# Nanobody substitutions against a YolD-like protein

The target is a YolD-like family protein from Paenibacillus.

Target sequence: MAAVPKPSKSKQTENIRPKLDEFTQEEIAEKLREAQESHKPIFISAWRREPFKGEVIELDGQTQRIHIRRGYDDTVKIPFKDILKVDDPGE

Starting nanobody, numbered sequentially along the chain: DVQLVESGGGLVQPGGSLRLSCAASGFISSILVEGWFRQAPGKEREFIGAINLLIGSTFYAVSEKGRFTISRDNSKNTLYLQMNSLRPEDTAVYYCAAGRIFSRSPLGMQYWGQGTLVTVSS

Predicted starting complex, target first:
Amino acid sequence: MAAVPKPSKSKQTENIRPKLDEFTQEEIAEKLREAQESHKPIFISAWRREPFKGEVIELDGQTQRIHIRRGYDDTVKIPFKDILKVDDPGE
Amino acid sequence: DVQLVESGGGLVQPGGSLRLSCAASGFISSILVEGWFRQAPGKEREFIGAINLLIGSTFYAVSEKGRFTISRDNSKNTLYLQMNSLRPEDTAVYYCAAGRIFSRSPLGMQYWGQGTLVTVSS
């Protein structure tokens, strides 16, 4: 398991999901859609989760969740609003 | 498989209001845009507006500015079109549609309802 440095504490101790502006949300959504289409794995940073690598299986607009396969029989469903950043794997 | 069912159409007087509903059901894999179109007799199908389902933002055809509002109740999988200040030229069959394309263009629609008739007349 590769450790990714956790970001420094930048706000008060409030346990509130960071609110991304619409431009940033559109960029994240596009990266997820492109990753799904290309079948390439991505590295996902999400609010209150350890960053992880996986393949985008489905973007579920009805529940606003992203389905990401991390391994055999290991698929997680993450609220889109929790996703903070999408990177190429291997960083 | 996706099914879209419109409702709420009917006869309304000029200046009136109507709210259309579009209930979505079935397996909806990677549907990311839902929107409204209309077709008046003898005319081409015309885009009204749509919502990006992941983000929740709406976008509209310029011609519909200010009179029509799109909203969605995610718990009911239902898309709405609120139409105000209706005019006789708004008479048309109104369709909801769903698509898989992240785009500011609503042209990526893969699924369509059967439509609901709105008649604006005295």

Every structure and binding outcome here is computed rather than measured.

## L53Q

We begin in the binder's CDR2, where Leu53 rests against target Gly61 and hydrogen-bonds through its backbone to target Gln64. The L53Q mutant shows essentially unchanged predicted binding. Glutamine keeps the backbone bond and loses the Gly61 contact, which suggests that this contact matters little. The starting design remains our incumbent, the best so far.

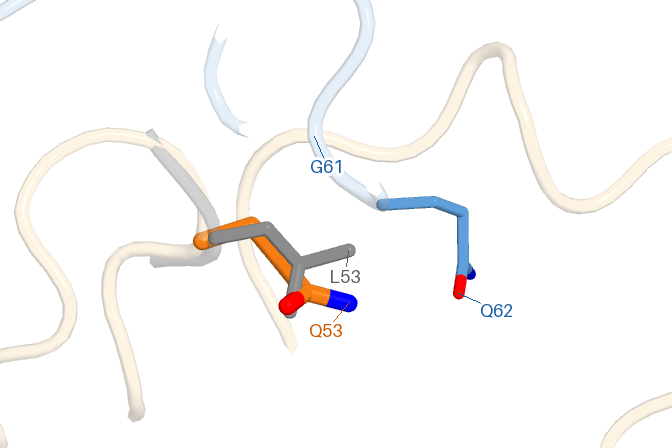
L53Q near target Gly61 and Gln62, with the old side chain gray, the new one orange and target residues blue. Dashes in these pictures mark polar contacts in a single prediction; the text follows the consensus of the predictions, so the two can differ.

## I31G

In CDR1, Ile31 only grazes target Leu59 and Gly61. Placed in the incumbent, I31G shifts predicted binding favorably. Glycine makes no steady contact, and binder Ser30 loses its backbone bond to target Leu59, but binder Arg100 gains a hydrogen bond to target Gln36 and a salt bridge with Glu37. Removing bulk may let the loops settle differently. We carry I31G forward.

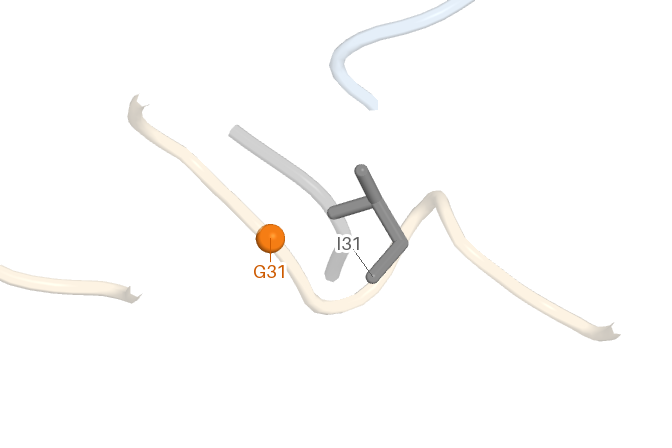
I31G, with no target residue close enough to draw.

## R100Y

Now take that CDR3 arginine, which lies against target Arg33 while bonding to Gln36 and Glu37. The effect of R100Y, judged against the incumbent, is a reduction in predicted binding. Tyrosine merely brushes Arg33 and keeps neither polar contact. A neutral ring cannot replace the salt bridge, which probably contributes to the loss. Arg100 stays.

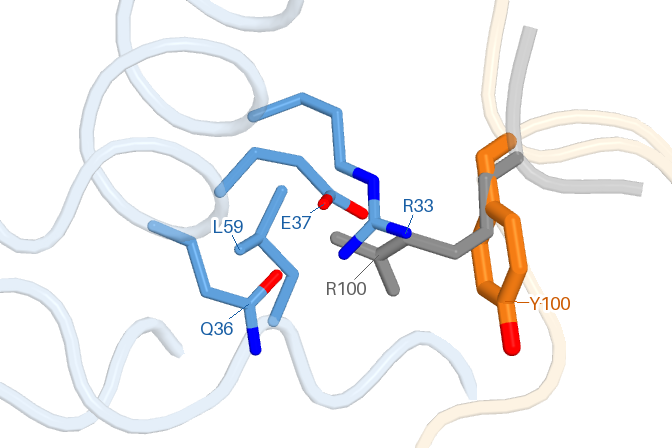
R100Y with target Arg33, Gln36, Glu37 and Leu59.

## S57N and I101K

Here we have a pair. Ser57 in CDR2 hydrogen-bonds to target Glu22, and Ile101 in CDR3 leans on target Arg33. The prediction marks S57N with I101K as affinity-enhancing.

Asn57 bonds to both Glu22 and Glu26 of the target, while Lys101 still lies against Arg33 despite their like charges. The amide's longer reach may help, but we cannot separate the two substitutions. Both enter the incumbent.

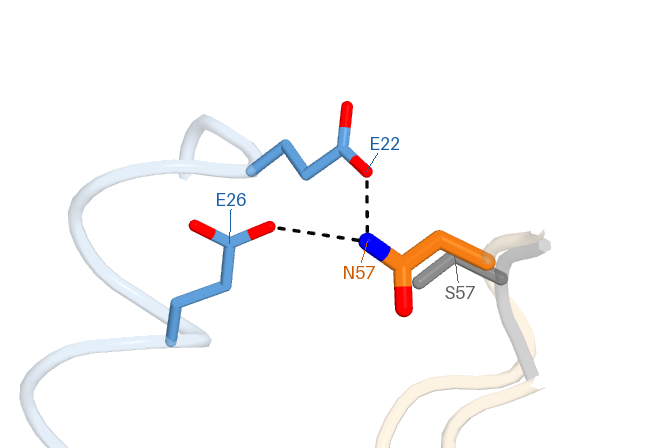
S57N with target Glu22 and Glu26.

## E34M and F102L

Neither Glu34 in CDR1 nor Phe102 in CDR3 touches the target steadily. For predicted binding, E34M with F102L is harmful. The replacements make no steady contact either. Elsewhere, new hydrogen bonds reach target Arg33 and Glu26, while binder Leu32, Leu53 and Lys101 lose packing contacts. The cost therefore seems indirect, and we keep the incumbent.

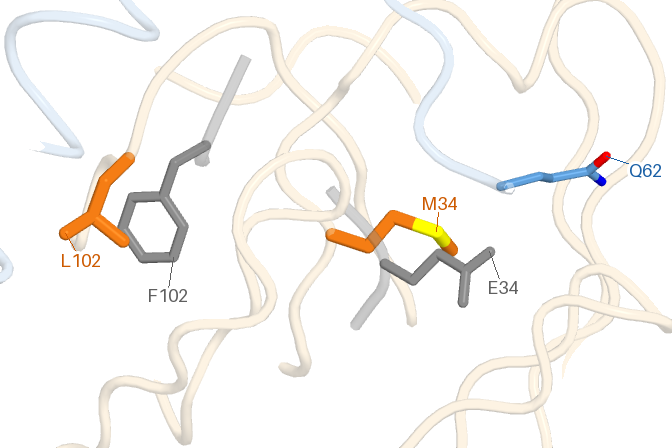
E34M and F102L, with target Gln62.

## E34M

What about E34M alone, replacing just that noncontacting glutamate? This mutant's predicted affinity sinks far below the incumbent's. Met34 has no steady target partner, yet the pose shifts: binder Leu32 leaves target Leu59, and binder Leu53 leaves target Gly61 and Gln64. Position 34 may influence how the loops sit, and F102L apparently softened the loss in the previous mutant. The incumbent stands.

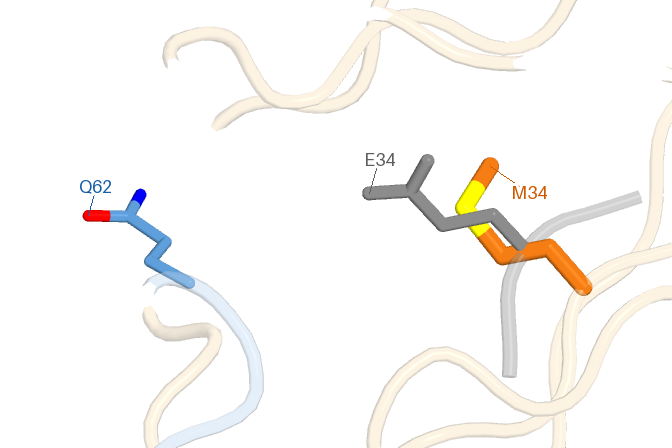
E34M with target Gln62.

## L32E and E34L

Staying in CDR1, L32E puts a charge where leucine meets target Leu59, while E34L replaces the noncontacting Glu34. This mutant shows greatly reduced predicted binding.

The pose moves, Glu32 only skims target Arg33, and Leu34 finds no steady partner. A carboxylate is plausibly a poor match for a hydrophobic spot, but we have just seen that changing position 34 can be costly by itself. We keep neither substitution.

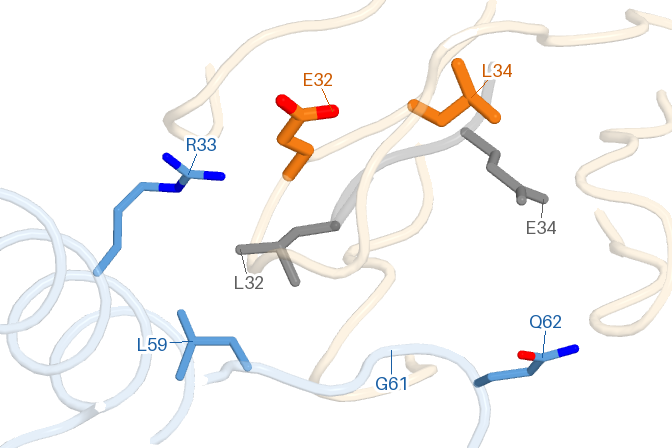
L32E and E34L with target Arg33, Leu59, Gly61 and Gln62.

## E34M, G99K and F102L

Now E34M and F102L return alongside G99K in CDR3. None of the three original residues has a steady target contact. Placed in the incumbent, the trio shifts predicted binding favorably.

In an altered pose, Leu102 nestles against target Ala29 and Arg33, and the backbone of binder Gly31 bonds to target Arg33 and Leu59. Binder Leu54 gains target Ala29, while binder Leu32 and Leu53 lose contacts.

Notice that only G99K separates this mutant from the unfavorable pair, so it makes the difference in this background. Lys99 has no steady target contact and may act by reshaping CDR3. All three go forward.

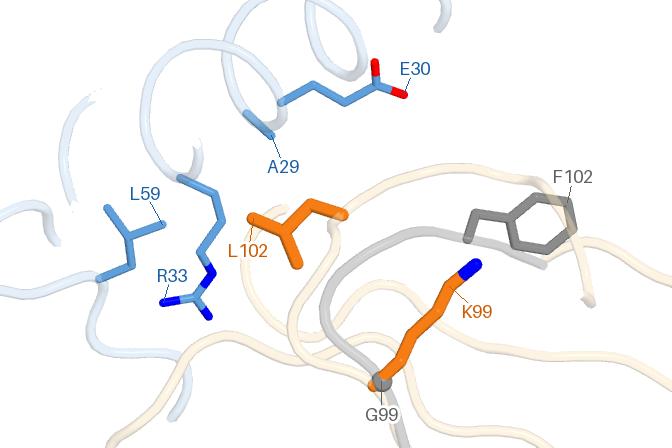
F102L and G99K near target Ala29, Glu30, Arg33 and Leu59, with the old binder laid onto the new pose.

## R104E

Further along CDR3, Arg104 forms salt bridges with target Glu22 and Glu26 and lies against the latter. The effect of R104E, judged against the incumbent, is a large reduction in predicted binding. No reliable pose emerges, so we have no new contacts to read. Repulsion from the two target glutamates is a likely reason. We set this mutant aside.

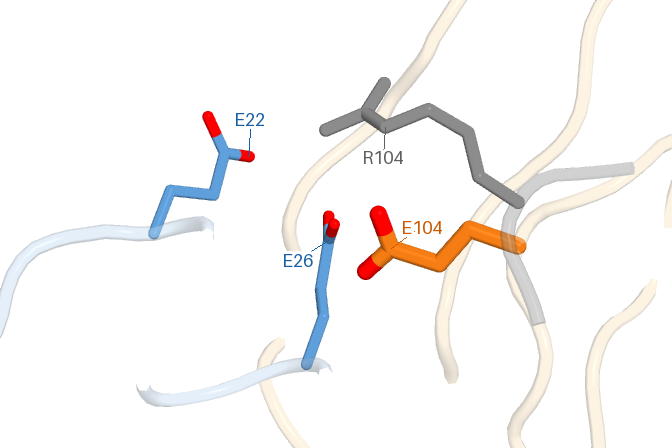
R104E laid onto the earlier design's pose, beside target Glu22 and Glu26.

## L102T

Back at CDR3 position 102, leucine sits against target Ala29 and Arg33. The prediction marks L102T as affinity-reducing. Threonine keeps Ala29 and hydrogen-bonds to target Glu30 and the Glu26 backbone, but it loses Arg33, and binder Gly31 loses its backbone bonds. The new polar contacts apparently fail to repay the loss of the fit that leucine supports. Leu102 stays.

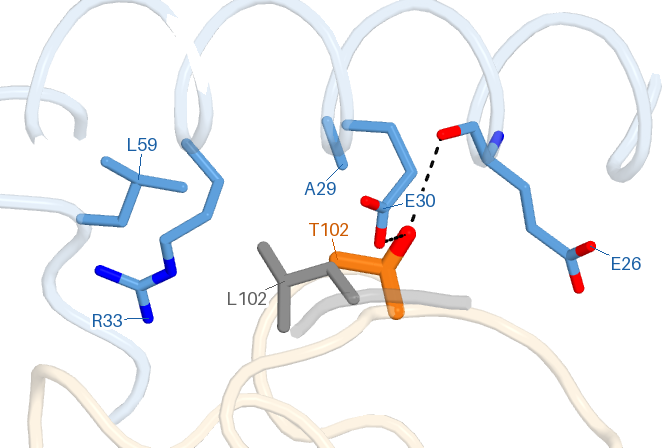
L102T with target Glu26, Ala29, Glu30, Arg33 and Leu59.

## R104L

Next, R104L puts a neutral, hydrophobic side chain in place of the arginine that pairs with target Glu22 and Glu26. For predicted binding, the substitution is about inconsequential. The salt bridges disappear, and Leu104 bonds to Glu26 through its backbone. So those bridges seem dispensable, perhaps because pulling charges out of water offsets their attraction. The incumbent is unchanged.

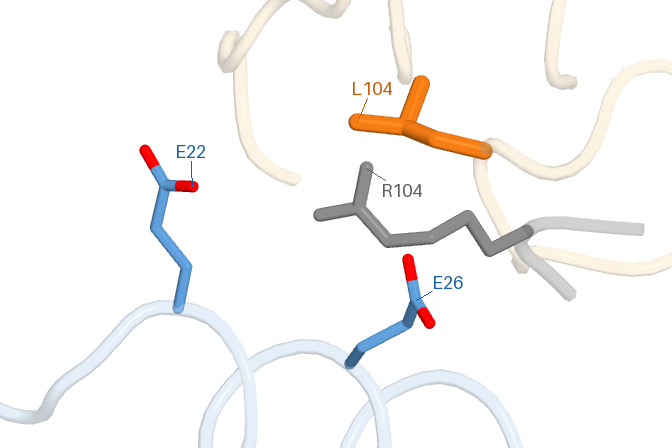
R104L with target Glu22 and Glu26.

## R100K, K101L and R104K

Three CDR3 residues change together. Arg100 contacts target Arg33 and Glu37, Lys101 now has no steady partner, and Arg104 pairs with target Glu22 and Glu26. With R100K, K101L and R104K, predicted affinity falls far below the incumbent's.

The model finds no dependable pose. Keeping positive charges at 100 and 104 is not enough here, though we cannot assign the loss to any one substitution. None is kept.

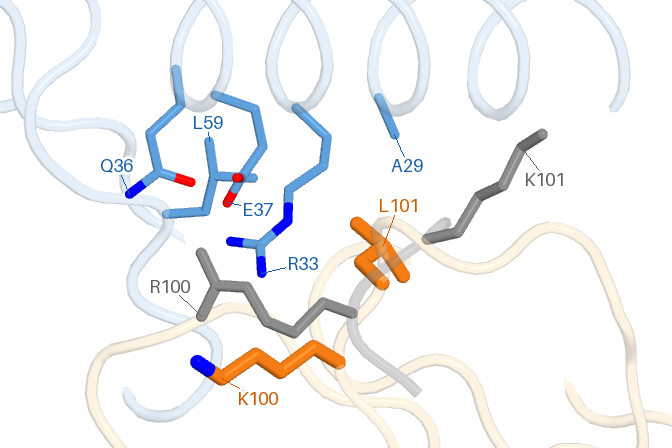
R100K and K101L with target Ala29, Arg33, Gln36, Glu37 and Leu59.

## S103N

Ser103 in CDR3 makes only glancing contact with target Glu30. The S103N mutant shows about the same predicted binding as the incumbent. Asparagine touches Glu30 just as lightly, so its amide appears to add little at this edge of the interface. We retain serine.

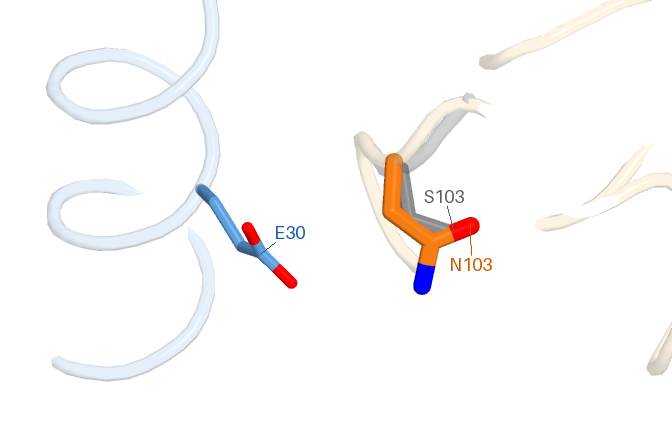
S103N with target Glu30.

## R104N

We return to Arg104 and its salt bridges with target Glu22 and Glu26, this time substituting a short, neutral amide. Placed in the incumbent, R104N shifts predicted binding favorably.

Asn104 makes a backbone hydrogen bond to Glu26, as leucine did, and also rests against that residue. A compact polar group may fit this acidic patch better than a long charged or a hydrophobic one. R104N joins the incumbent.

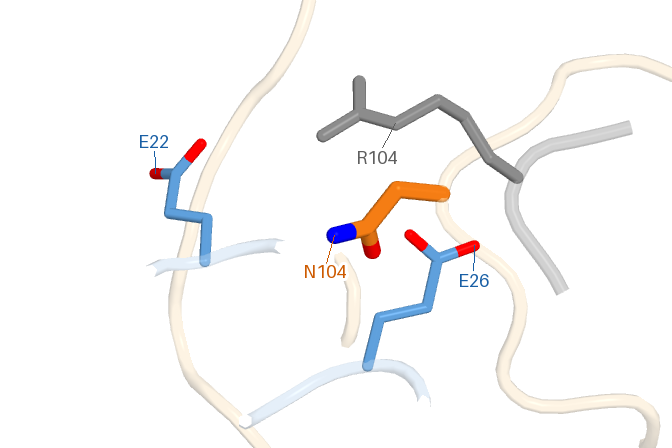
R104N with target Glu22 and Glu26.

## N57T, R100L and N104D

In this incumbent, binder Asn57 only brushes target Glu22, binder Arg100 engages target Arg33 and Glu37, and binder Asn104 meets target Glu26. The combined effect of N57T, R100L and N104D is a large reduction in predicted binding.

The complex cannot be modeled with confidence. Losing Arg100 and placing an acid at 104 both echo earlier losses, so either could contribute, and we cannot clear N57T. The incumbent holds.

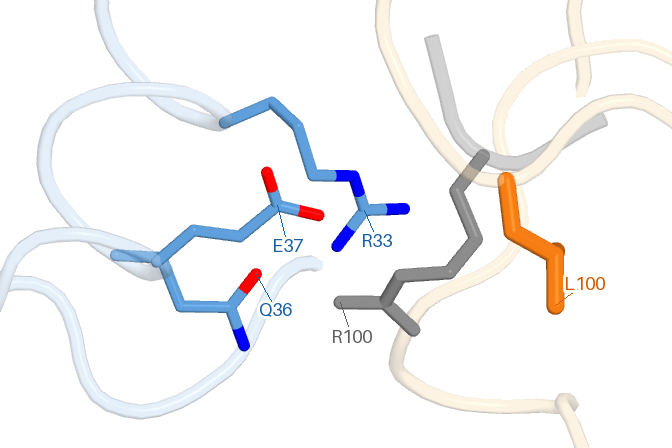
R100L laid onto the earlier design's pose, with target Arg33, Gln36 and Glu37.

## S30D and G31N

In CDR1, Ser30 hydrogen-bonds to target Asp60 and the backbone of target Gly61 and Gln62, while binder Gly31 makes backbone bonds to target Arg33 and Leu59. For predicted binding, S30D with G31N is harmful.

Asp30 makes only a backbone bond to Arg33, and Asn31 has no steady contact. Aspartate may be repelled by Asp60, and a side chain at 31 may crowd the loop. Neither is carried forward.

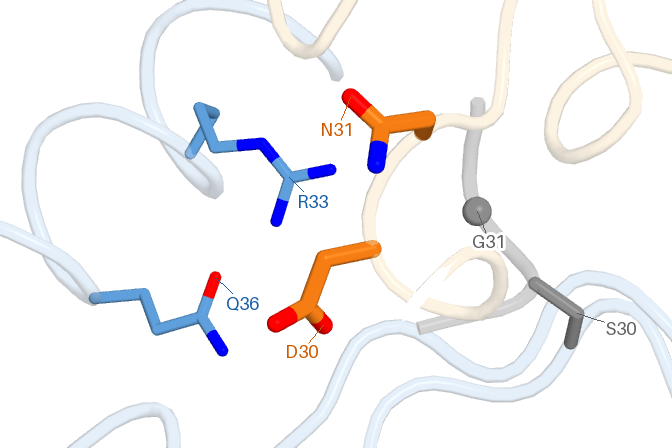
S30D and G31N near target Arg33 and Gln36, with the old binder laid onto the new pose.

## What this target wants from a binder

The best design overall is the R104N mutant, which also carries I31G, E34M, S57N, G99K, I101K and F102L. Its predicted binding is far better than the starting design's, and its interface is modeled with confidence.

Final sequence: DVQLVESGGGLVQPGGSLRLSCAASGFISSGLVMGWFRQAPGKEREFIGAINLLIGNTFYAVSEKGRFTISRDNSKNTLYLQMNSLRPEDTAVYYCAAKRKLSNSPLGMQYWGQGTLVTVSS

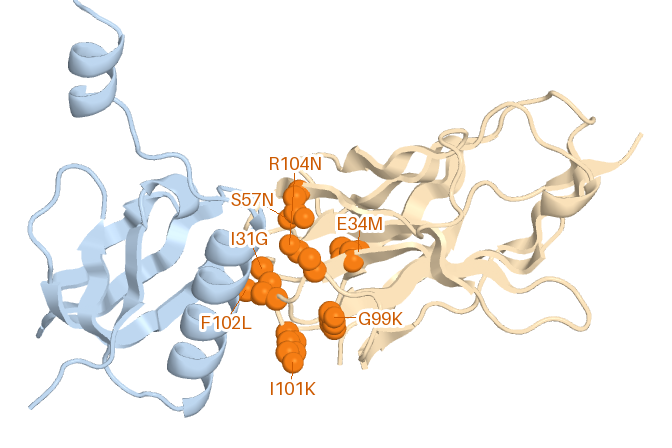
The whole final complex, with the target pale blue, the binder pale orange and side chains that differ from the start as orange spheres.

In CDR1, the predictions favor small residues that hydrogen-bond at close range: Ser29, Ser30 and Gly31 follow the target from Glu58 to Gln62, joined by framework Arg72 at target Gly61. In CDR2, hydrophobic Leu54 and Ile55 cover target Phe80 and nearby Leu59 and Ala29, although no mutant tests them.

In CDR3, the predictions favor arginine at 100 to reach target Glu37, leucine at 102 against target Ala29 and Arg33, and neutral asparagine at 104 beside target Glu26. Binder Met34, Lys99 and Leu102 are best treated as a set.

They disfavor E34M alone, tyrosine at 100, threonine at 102 and, strongly, an acid at 104. Acids at binder positions 30 and 32 also look unpromising, though we see each only alongside another substitution.